Side-chain changes in an antibody Fv against a Trm112 family protein

The starting design is an antibody Fv modeled against a Trm112 family protein from Nitrospirota. All structures and binding effects described here are computed, and none has been tested by experiment.

Target: MSLDPDLLAILCCPETKQGVTLADANLIQQVNAALGKGLVRNKANRLLVGQIEGGLIREDQKILYPIRGQIPVMLIEEGIPLEQILPVQ

Starting design: VH: EVQLVESGGGLVQPGRSLTLSCGASGFTSSNSVMHWVRQAPGKGLEWVSGIIVETGAAGYADSVKGRFIISRDNAKNSLYLHMRSLTAEDTALYYCAKNRDSPNGTVDDLEYWGQGTLVTVSS VL: QSVLTQPPSVSAAPGQKVAISCSGSTSNIGKFYVSWYQQFPGTAPKLLLYDNNKRPSGIPDRFSGSKSGTSATLGITGLQTGDEAVYFCSTGADRPLPLLFGGGTKLTVL

In silico complex, binder last:
Amino acid sequence: MSLDPDLLAILCCPETKQGVTLADANLIQQVNAALGKGLVRNKANRLLVGQIEGGLIREDQKILYPIRGQIPVMLIEEGIPLEQILPVQ
Amino acid sequence: EVQLVESGGGLVQPGRSLTLSCGASGFTSSNSVMHWVRQAPGKGLEWVSGIIVETGAAGYADSVKGRFIISRDNAKNSLYLHMRSLTAEDTALYYCAKNRDSPNGTVDDLEYWGQGTLVTVSS
Amino acid sequence: QSVLTQPPSVSAAPGQKVAISCSGSTSNIGKFYVSWYQQFPGTAPKLLLYDNNKRPSGIPDRFSGSKSGTSATLGITGLQTGDEAVYFCSTGADRPLPLLFGGGTKLTVL
């Protein structure tokens, strides 16, 4: 997954204004595994099952914004809380 | 256009098994969840089971857990409900249903329904 | 034994309006979007509203929805005799995949 570097440089979390970076392939694989098990809700509490092509992770590592069709989905309600996927160990 | 057609219903004795089928067309497996929803005669709707079509991950109502198995065959675009240890409380019209198409992958709204197949469990 | 409670029946005259309630809890309606289904005798349910208040294509705007706290309401204005049906509310549950349905409300148009 690649994204225009100039676009990435100006994107931020719509809720907290934190910066975002492109999630690595390992994180995306973990997110997609959880999506495939029906274990993921977005911040609007909608159950998500669709695979994602990539994502932008927030600076604090708590929220992932999905990239669909090479378009980042930068809406507060579409954010994926990573606590559902990366449990405390 | 999404179309769903159930079959396999009928009269069975308590304790027996039955398999329902749902032929499905007009959609892709990505972002699809399919469900069985039943309606006892003169009663309301009861969710029975659901399956993520792409992965096969499944859920069940407590009333059928351990007795019913949902499955799908993506090559045949078919959904199945394998029912064991049937009782009179399982008598119902069984609907196959599918979520509304959503670009963000949400699955909670059943836009597509078949016409149902009747299962009667009686001695 | 529905987790979501609806009145068993409501009635009104043609041209009037009705509201059909659906009461739940903080663990269902209070957390998740509500859908409504319409069912005519001898037919499958039809999705009437989703996301609390949004209409699928083909559903006229005299059907409306709202949600407040742990309750949802289906509103129907300009009642027609063809609206006589059973109406079910539905929402998600804490466990993924399960759907909850109300017991249904039979609407009679007199």

Residues are numbered sequentially along each chain. HC and LC mark the antibody's heavy and light chains, and residues without these labels belong to the target. CDR-H2 lies against a helix end at G36 and K37, while CDR-H3 follows the loop from R46 to V49. The light chain meets G38, R41 and A44 to R46. Each variant is compared with the parent, the best design so far.

The first variant is LC D51S + LC A93L. LC D51 forms a salt bridge with R46, and the LC A93 backbone hydrogen-bonds to R41. Predicted binding is about the same. The serine hydrogen-bonds to R46, the leucine keeps the backbone bond, and HC D108 and HC D109 gain salt bridges to R46, perhaps compensating for the lost charge.

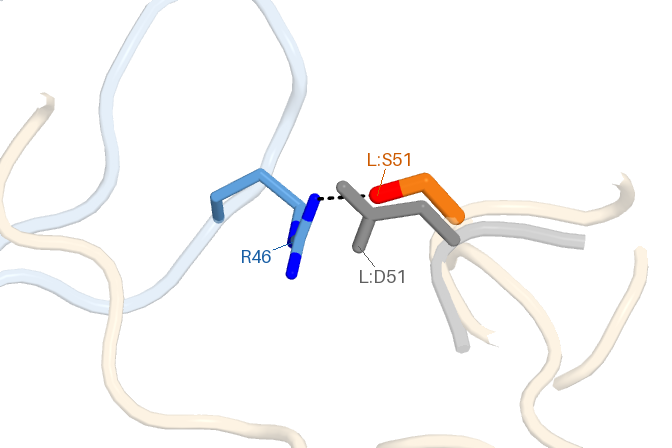
LC D51S beside R46, with the old side chain gray, the new one orange and the target blue. In every panel, a dashed line is a polar contact in that particular model; some don't hold up in repeat predictions, and the text doesn't count them.

HC I52V + HC G105I alters an isoleucine resting against K37 and V49 and a glycine whose backbone bonds to that of V49. The predicted loss is large, and the variant cannot be placed reliably. A shorter contact or a crowded glycine site could be responsible.

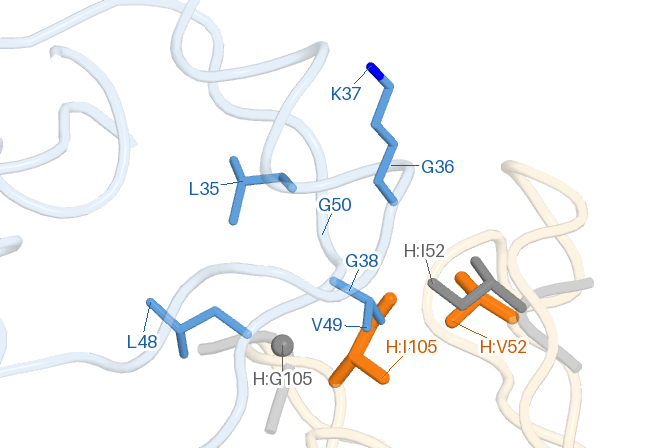
HC I52V + HC G105I laid onto the parent's pose, near K37, V49 and G50.

HC N104 bonds to R68 through its backbone and also hydrogen-bonds to E78. With HC N104S, predicted affinity hardly moves. The R68 bond survives and the E78 bond disappears, suggesting that the latter adds little.

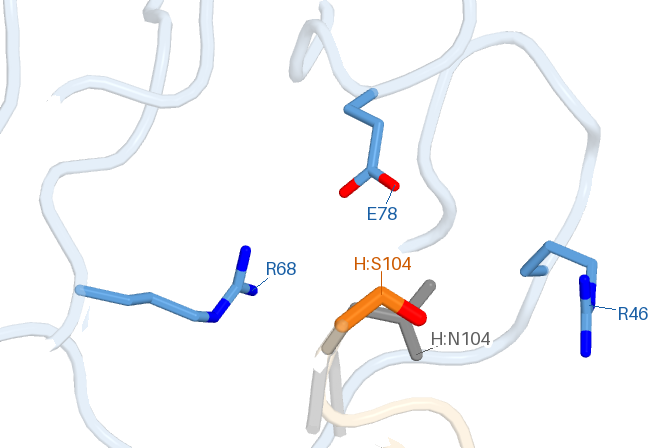
HC N104S with R46, R68 and E78.

HC T55M replaces a threonine that sits against G36 and hydrogen-bonds to its backbone. The two designs come out level in the prediction. Methionine keeps the contact without the bond, which may be worth little where water can substitute.

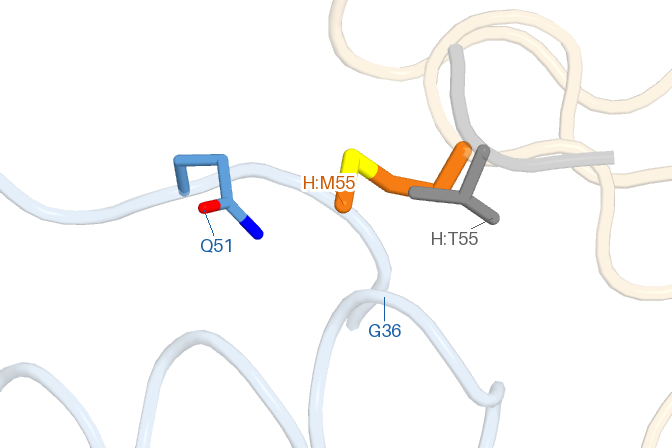
HC T55M with G36 and Q51.

LC P96Y changes a CDR-L3 proline lying against G38. Predicted binding is weaker. Tyrosine touches both G38 and L39, so wider contact is not enough; proline may help by restraining the loop.

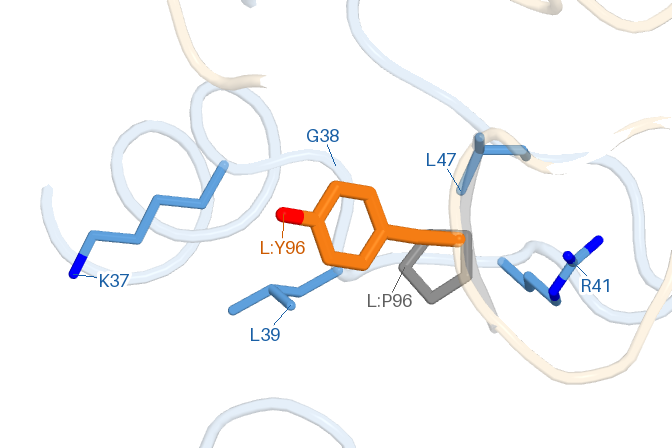
LC P96Y near G38, L39 and R41.

LC A93E places an acid where the backbone bonds to R41. The calculation shows no clear preference. That bond persists and LC R95 adds another to R41, while HC N31 loses its bond to G50. The glutamate forms no salt bridge, which may explain why its charge brings no benefit.

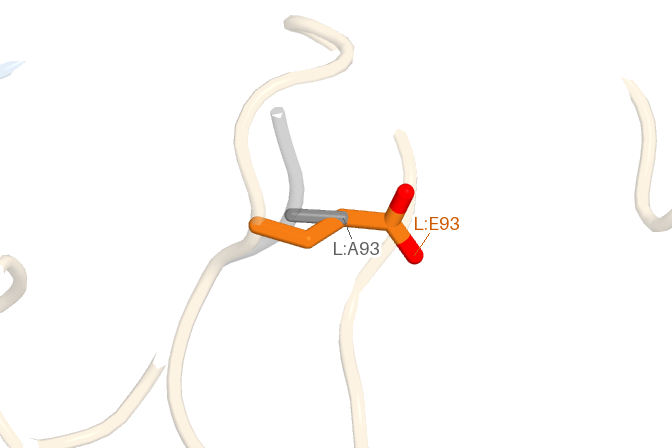
LC A93E, with no target residue close enough to be drawn.

HC I52Q changes only the isoleucine against K37 and V49. It is strongly disfavored by the calculation, with no dependable binding geometry. A polar amide probably suits this nonpolar contact poorly, and since the valine variant also fell far behind, size and shape may matter too.

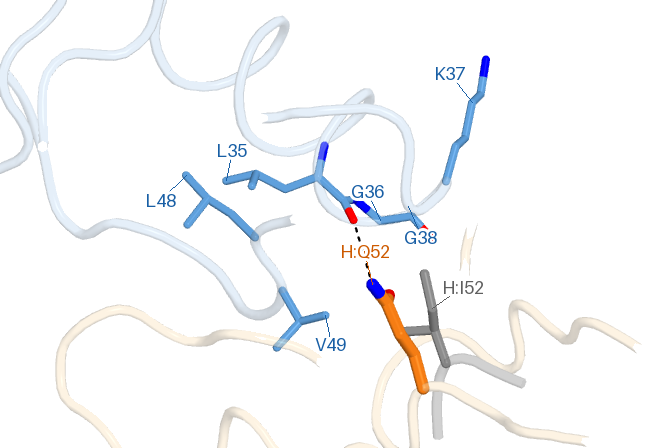
HC I52Q near G36, K37 and V49.

In HC D108P + LC Y33P, the aspartate only grazes R41, R46 and L47, while the tyrosine lies against A44 and R46. Predicted affinity is lower, and the variant's placement is uncertain. Either proline could distort its loop, and losing the aromatic ring may also cost contact.

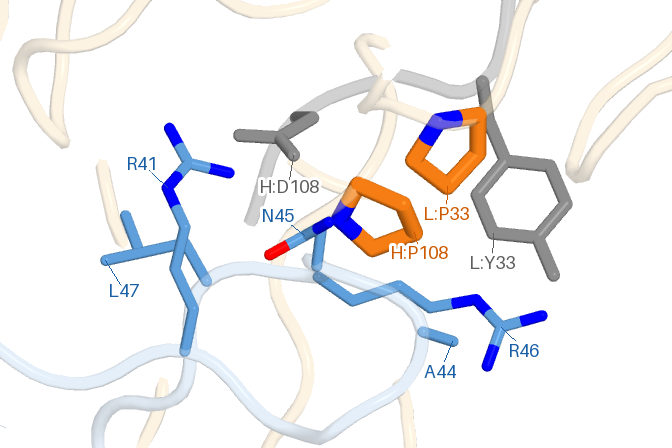
HC D108P + LC Y33P with R41 and A44 to L47.

HC T106V replaces a CDR-H3 threonine that leans on R46. The result is a predicted gain. Valine keeps that contact, and HC D108 now forms a salt bridge with R46. Exchanging a hydroxyl for a methyl preserves the branched shape and plausibly suits the hydrocarbon stem of arginine. This variant becomes the parent.

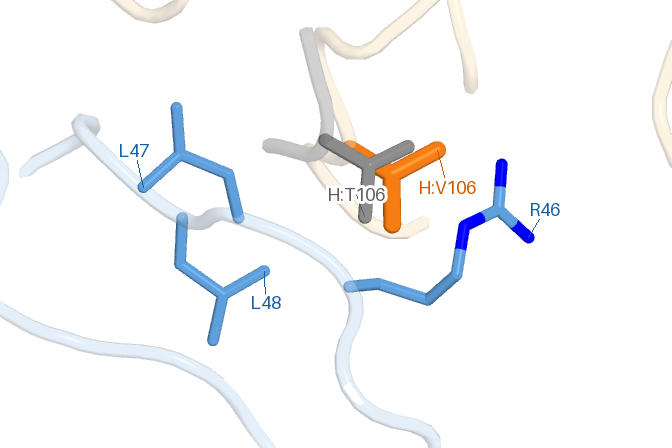
HC T106V with R46, L47 and L48.

HC N104S is tried in this parent, where the asparagine has only its backbone bond to R68. Predicted binding is essentially unchanged. Serine makes the same bond, consistent with a contact that needs no particular side chain.

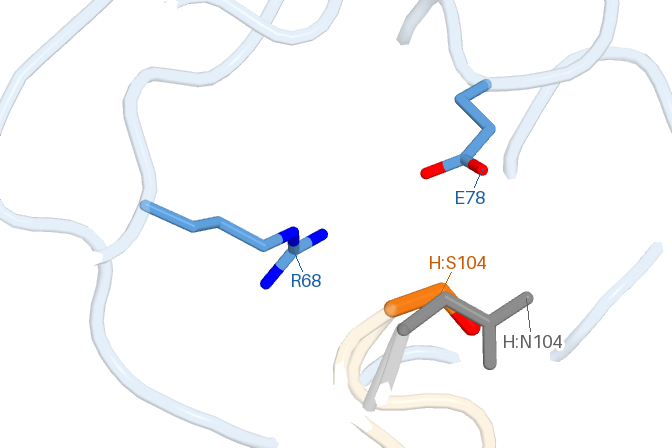
HC N104S with R68 and E78.

HC A57W + HC G105Q enlarges an alanine touching K37 and a glycine now only loosely near L47 to V49. The variant comes out behind in the prediction. Tryptophan scarcely reaches K37, glutamine meets R46, and HC N104 gains contacts with V49 and R68. However, HC N31, HC V33 and HC T55 lose contacts with G50, V49 and G36, respectively, suggesting that the added bulk displaces the heavy chain.

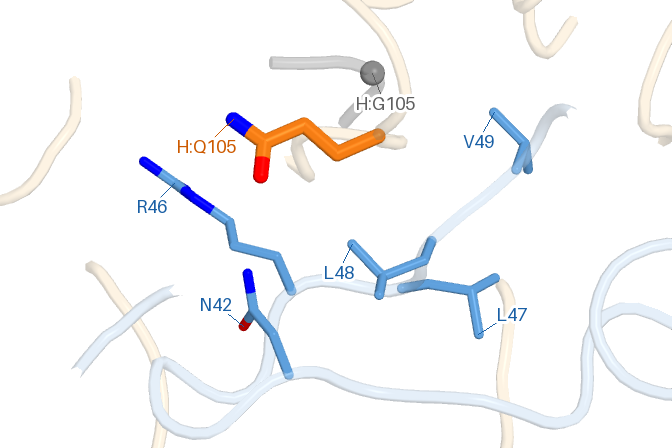
HC G105Q near N42 and R46 to V49.

HC N104S + HC G105Q alters the residue bonded to R68 and the same glycine. The pair is disfavored by the calculation. Serine bonds to E78 instead, and glutamine touches G50 and makes a backbone bond with V49, but HC N31 again loses its G50 bond. Because HC N104S alone is neutral in this parent, the glutamine is the likelier cause.

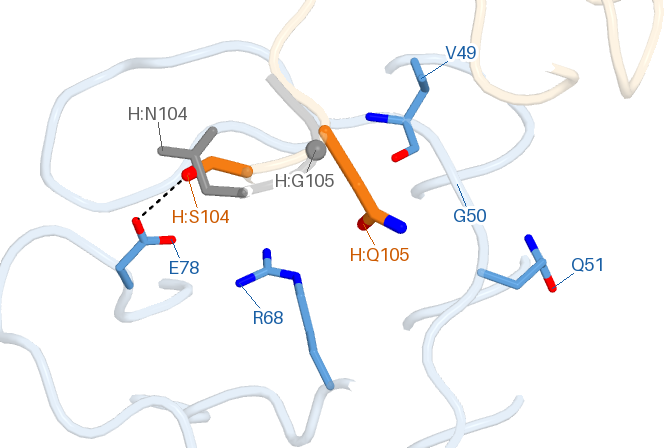
HC N104S + HC G105Q with V49, G50, R68 and E78.

HC E54Y + LC Y33W replaces a glutamate that just brushes Q51 and a tyrosine lying against R46. Predicted affinity is higher. HC Y54 contacts G36, V49 and Q51, hydrogen-bonding to Q51 and the V49 backbone. LC W33 stays against R46 and bonds to the A44 backbone. The new tyrosine seems to fill an underused surface, though either change could contribute. Both pass into the new parent.

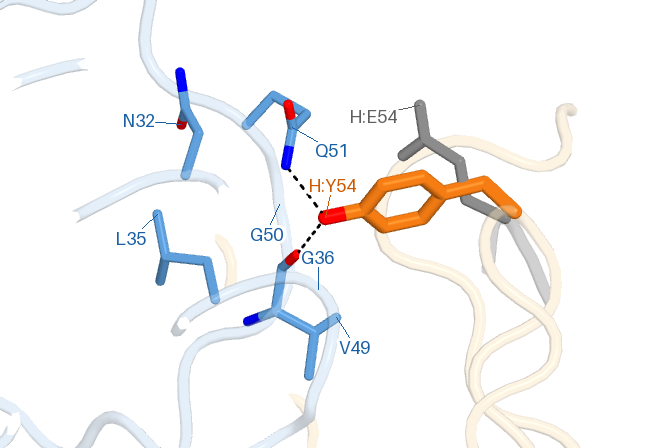
HC E54Y with G36, V49 and Q51.

In HC D108R + LC K31R, the aspartate pairs with R46 and bonds to the L47 backbone, while the lysine's backbone bonds to N45. Predicted binding is much weaker, and no trustworthy pose emerges. Putting a positive charge beside R46 is a plausible cause, although the two changes are not separated.

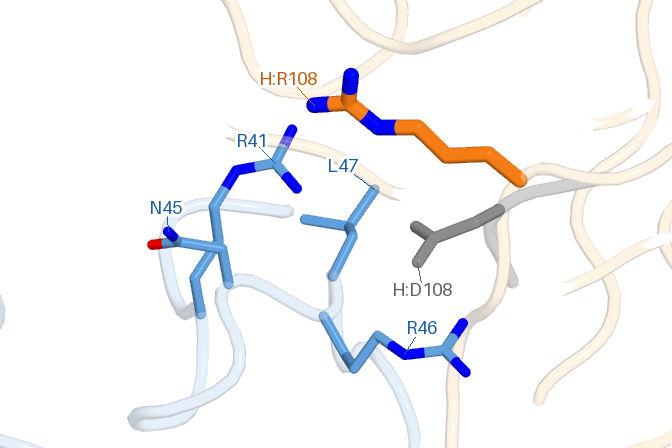
HC D108R laid onto the parent's pose, near R41, R46 and L47.

LC W33Y + LC A93H changes the tryptophan contacting A44 and R46 and the alanine whose backbone bonds to R41. This variant comes out ahead in the prediction. The restored tyrosine lies against A44 and R46, and histidine keeps the R41 bond. HC D108 settles against R46, while HC A57 loosens from K37. These contacts do not reveal which change helps. Both are kept in the new parent.

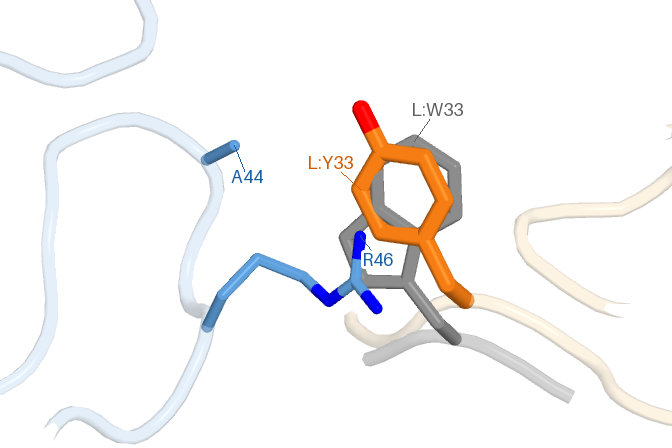
LC W33Y with A44 and R46.

HC A57W + HC G105Q is applied to this parent, where the alanine lies loosely near G36 and K37, and the glycine near L47, L48 and R68. A large predicted loss follows. Tryptophan contacts K37 and glutamine R46, but HC N31 loses its G50 bond and HC D108 its close fit against R46. Again, added bulk seems to disturb existing contacts.

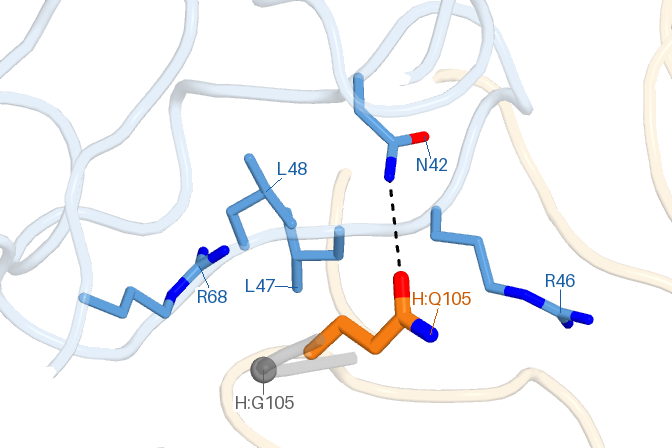
HC G105Q near R46, L47, L48 and R68.

The best design carries HC E54Y + HC T106V + LC A93H. Its interface is modeled with confidence, and its predicted binding is much stronger than that of the starting design.

Final design: VH: EVQLVESGGGLVQPGRSLTLSCGASGFTSSNSVMHWVRQAPGKGLEWVSGIIVYTGAAGYADSVKGRFIISRDNAKNSLYLHMRSLTAEDTALYYCAKNRDSPNGVVDDLEYWGQGTLVTVSS VL: QSVLTQPPSVSAAPGQKVAISCSGSTSNIGKFYVSWYQQFPGTAPKLLLYDNNKRPSGIPDRFSGSKSGTSATLGITGLQTGDEAVYFCSTGHDRPLPLLFGGGTKLTVL

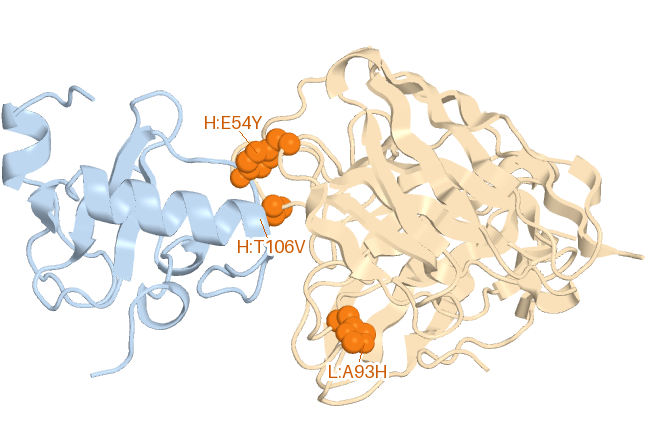
The final complex, with the target pale blue, the binder pale orange and side chains that differ from the start as orange spheres.

The predictions favor a binder that surrounds R46 with complementary chemistry: acids at HC D108, HC D109 and LC D51, nonpolar HC V106, and an aromatic ring at LC Y33. Around V49 they favor the branched hydrophobic side chains of HC V33, HC I52 and HC V107, with HC Y54 offering a ring and a hydroxyl toward G36, V49 and Q51. HC N104 and LC H93 bond through their backbones, and these positions, like HC T55, tolerate some substitution.

The calculations disfavor a polar replacement for HC I52 and a bulky ring in place of LC P96. On the less direct evidence of paired changes, they also favor keeping HC G105 as glycine and avoiding prolines or added positive charge beside R46.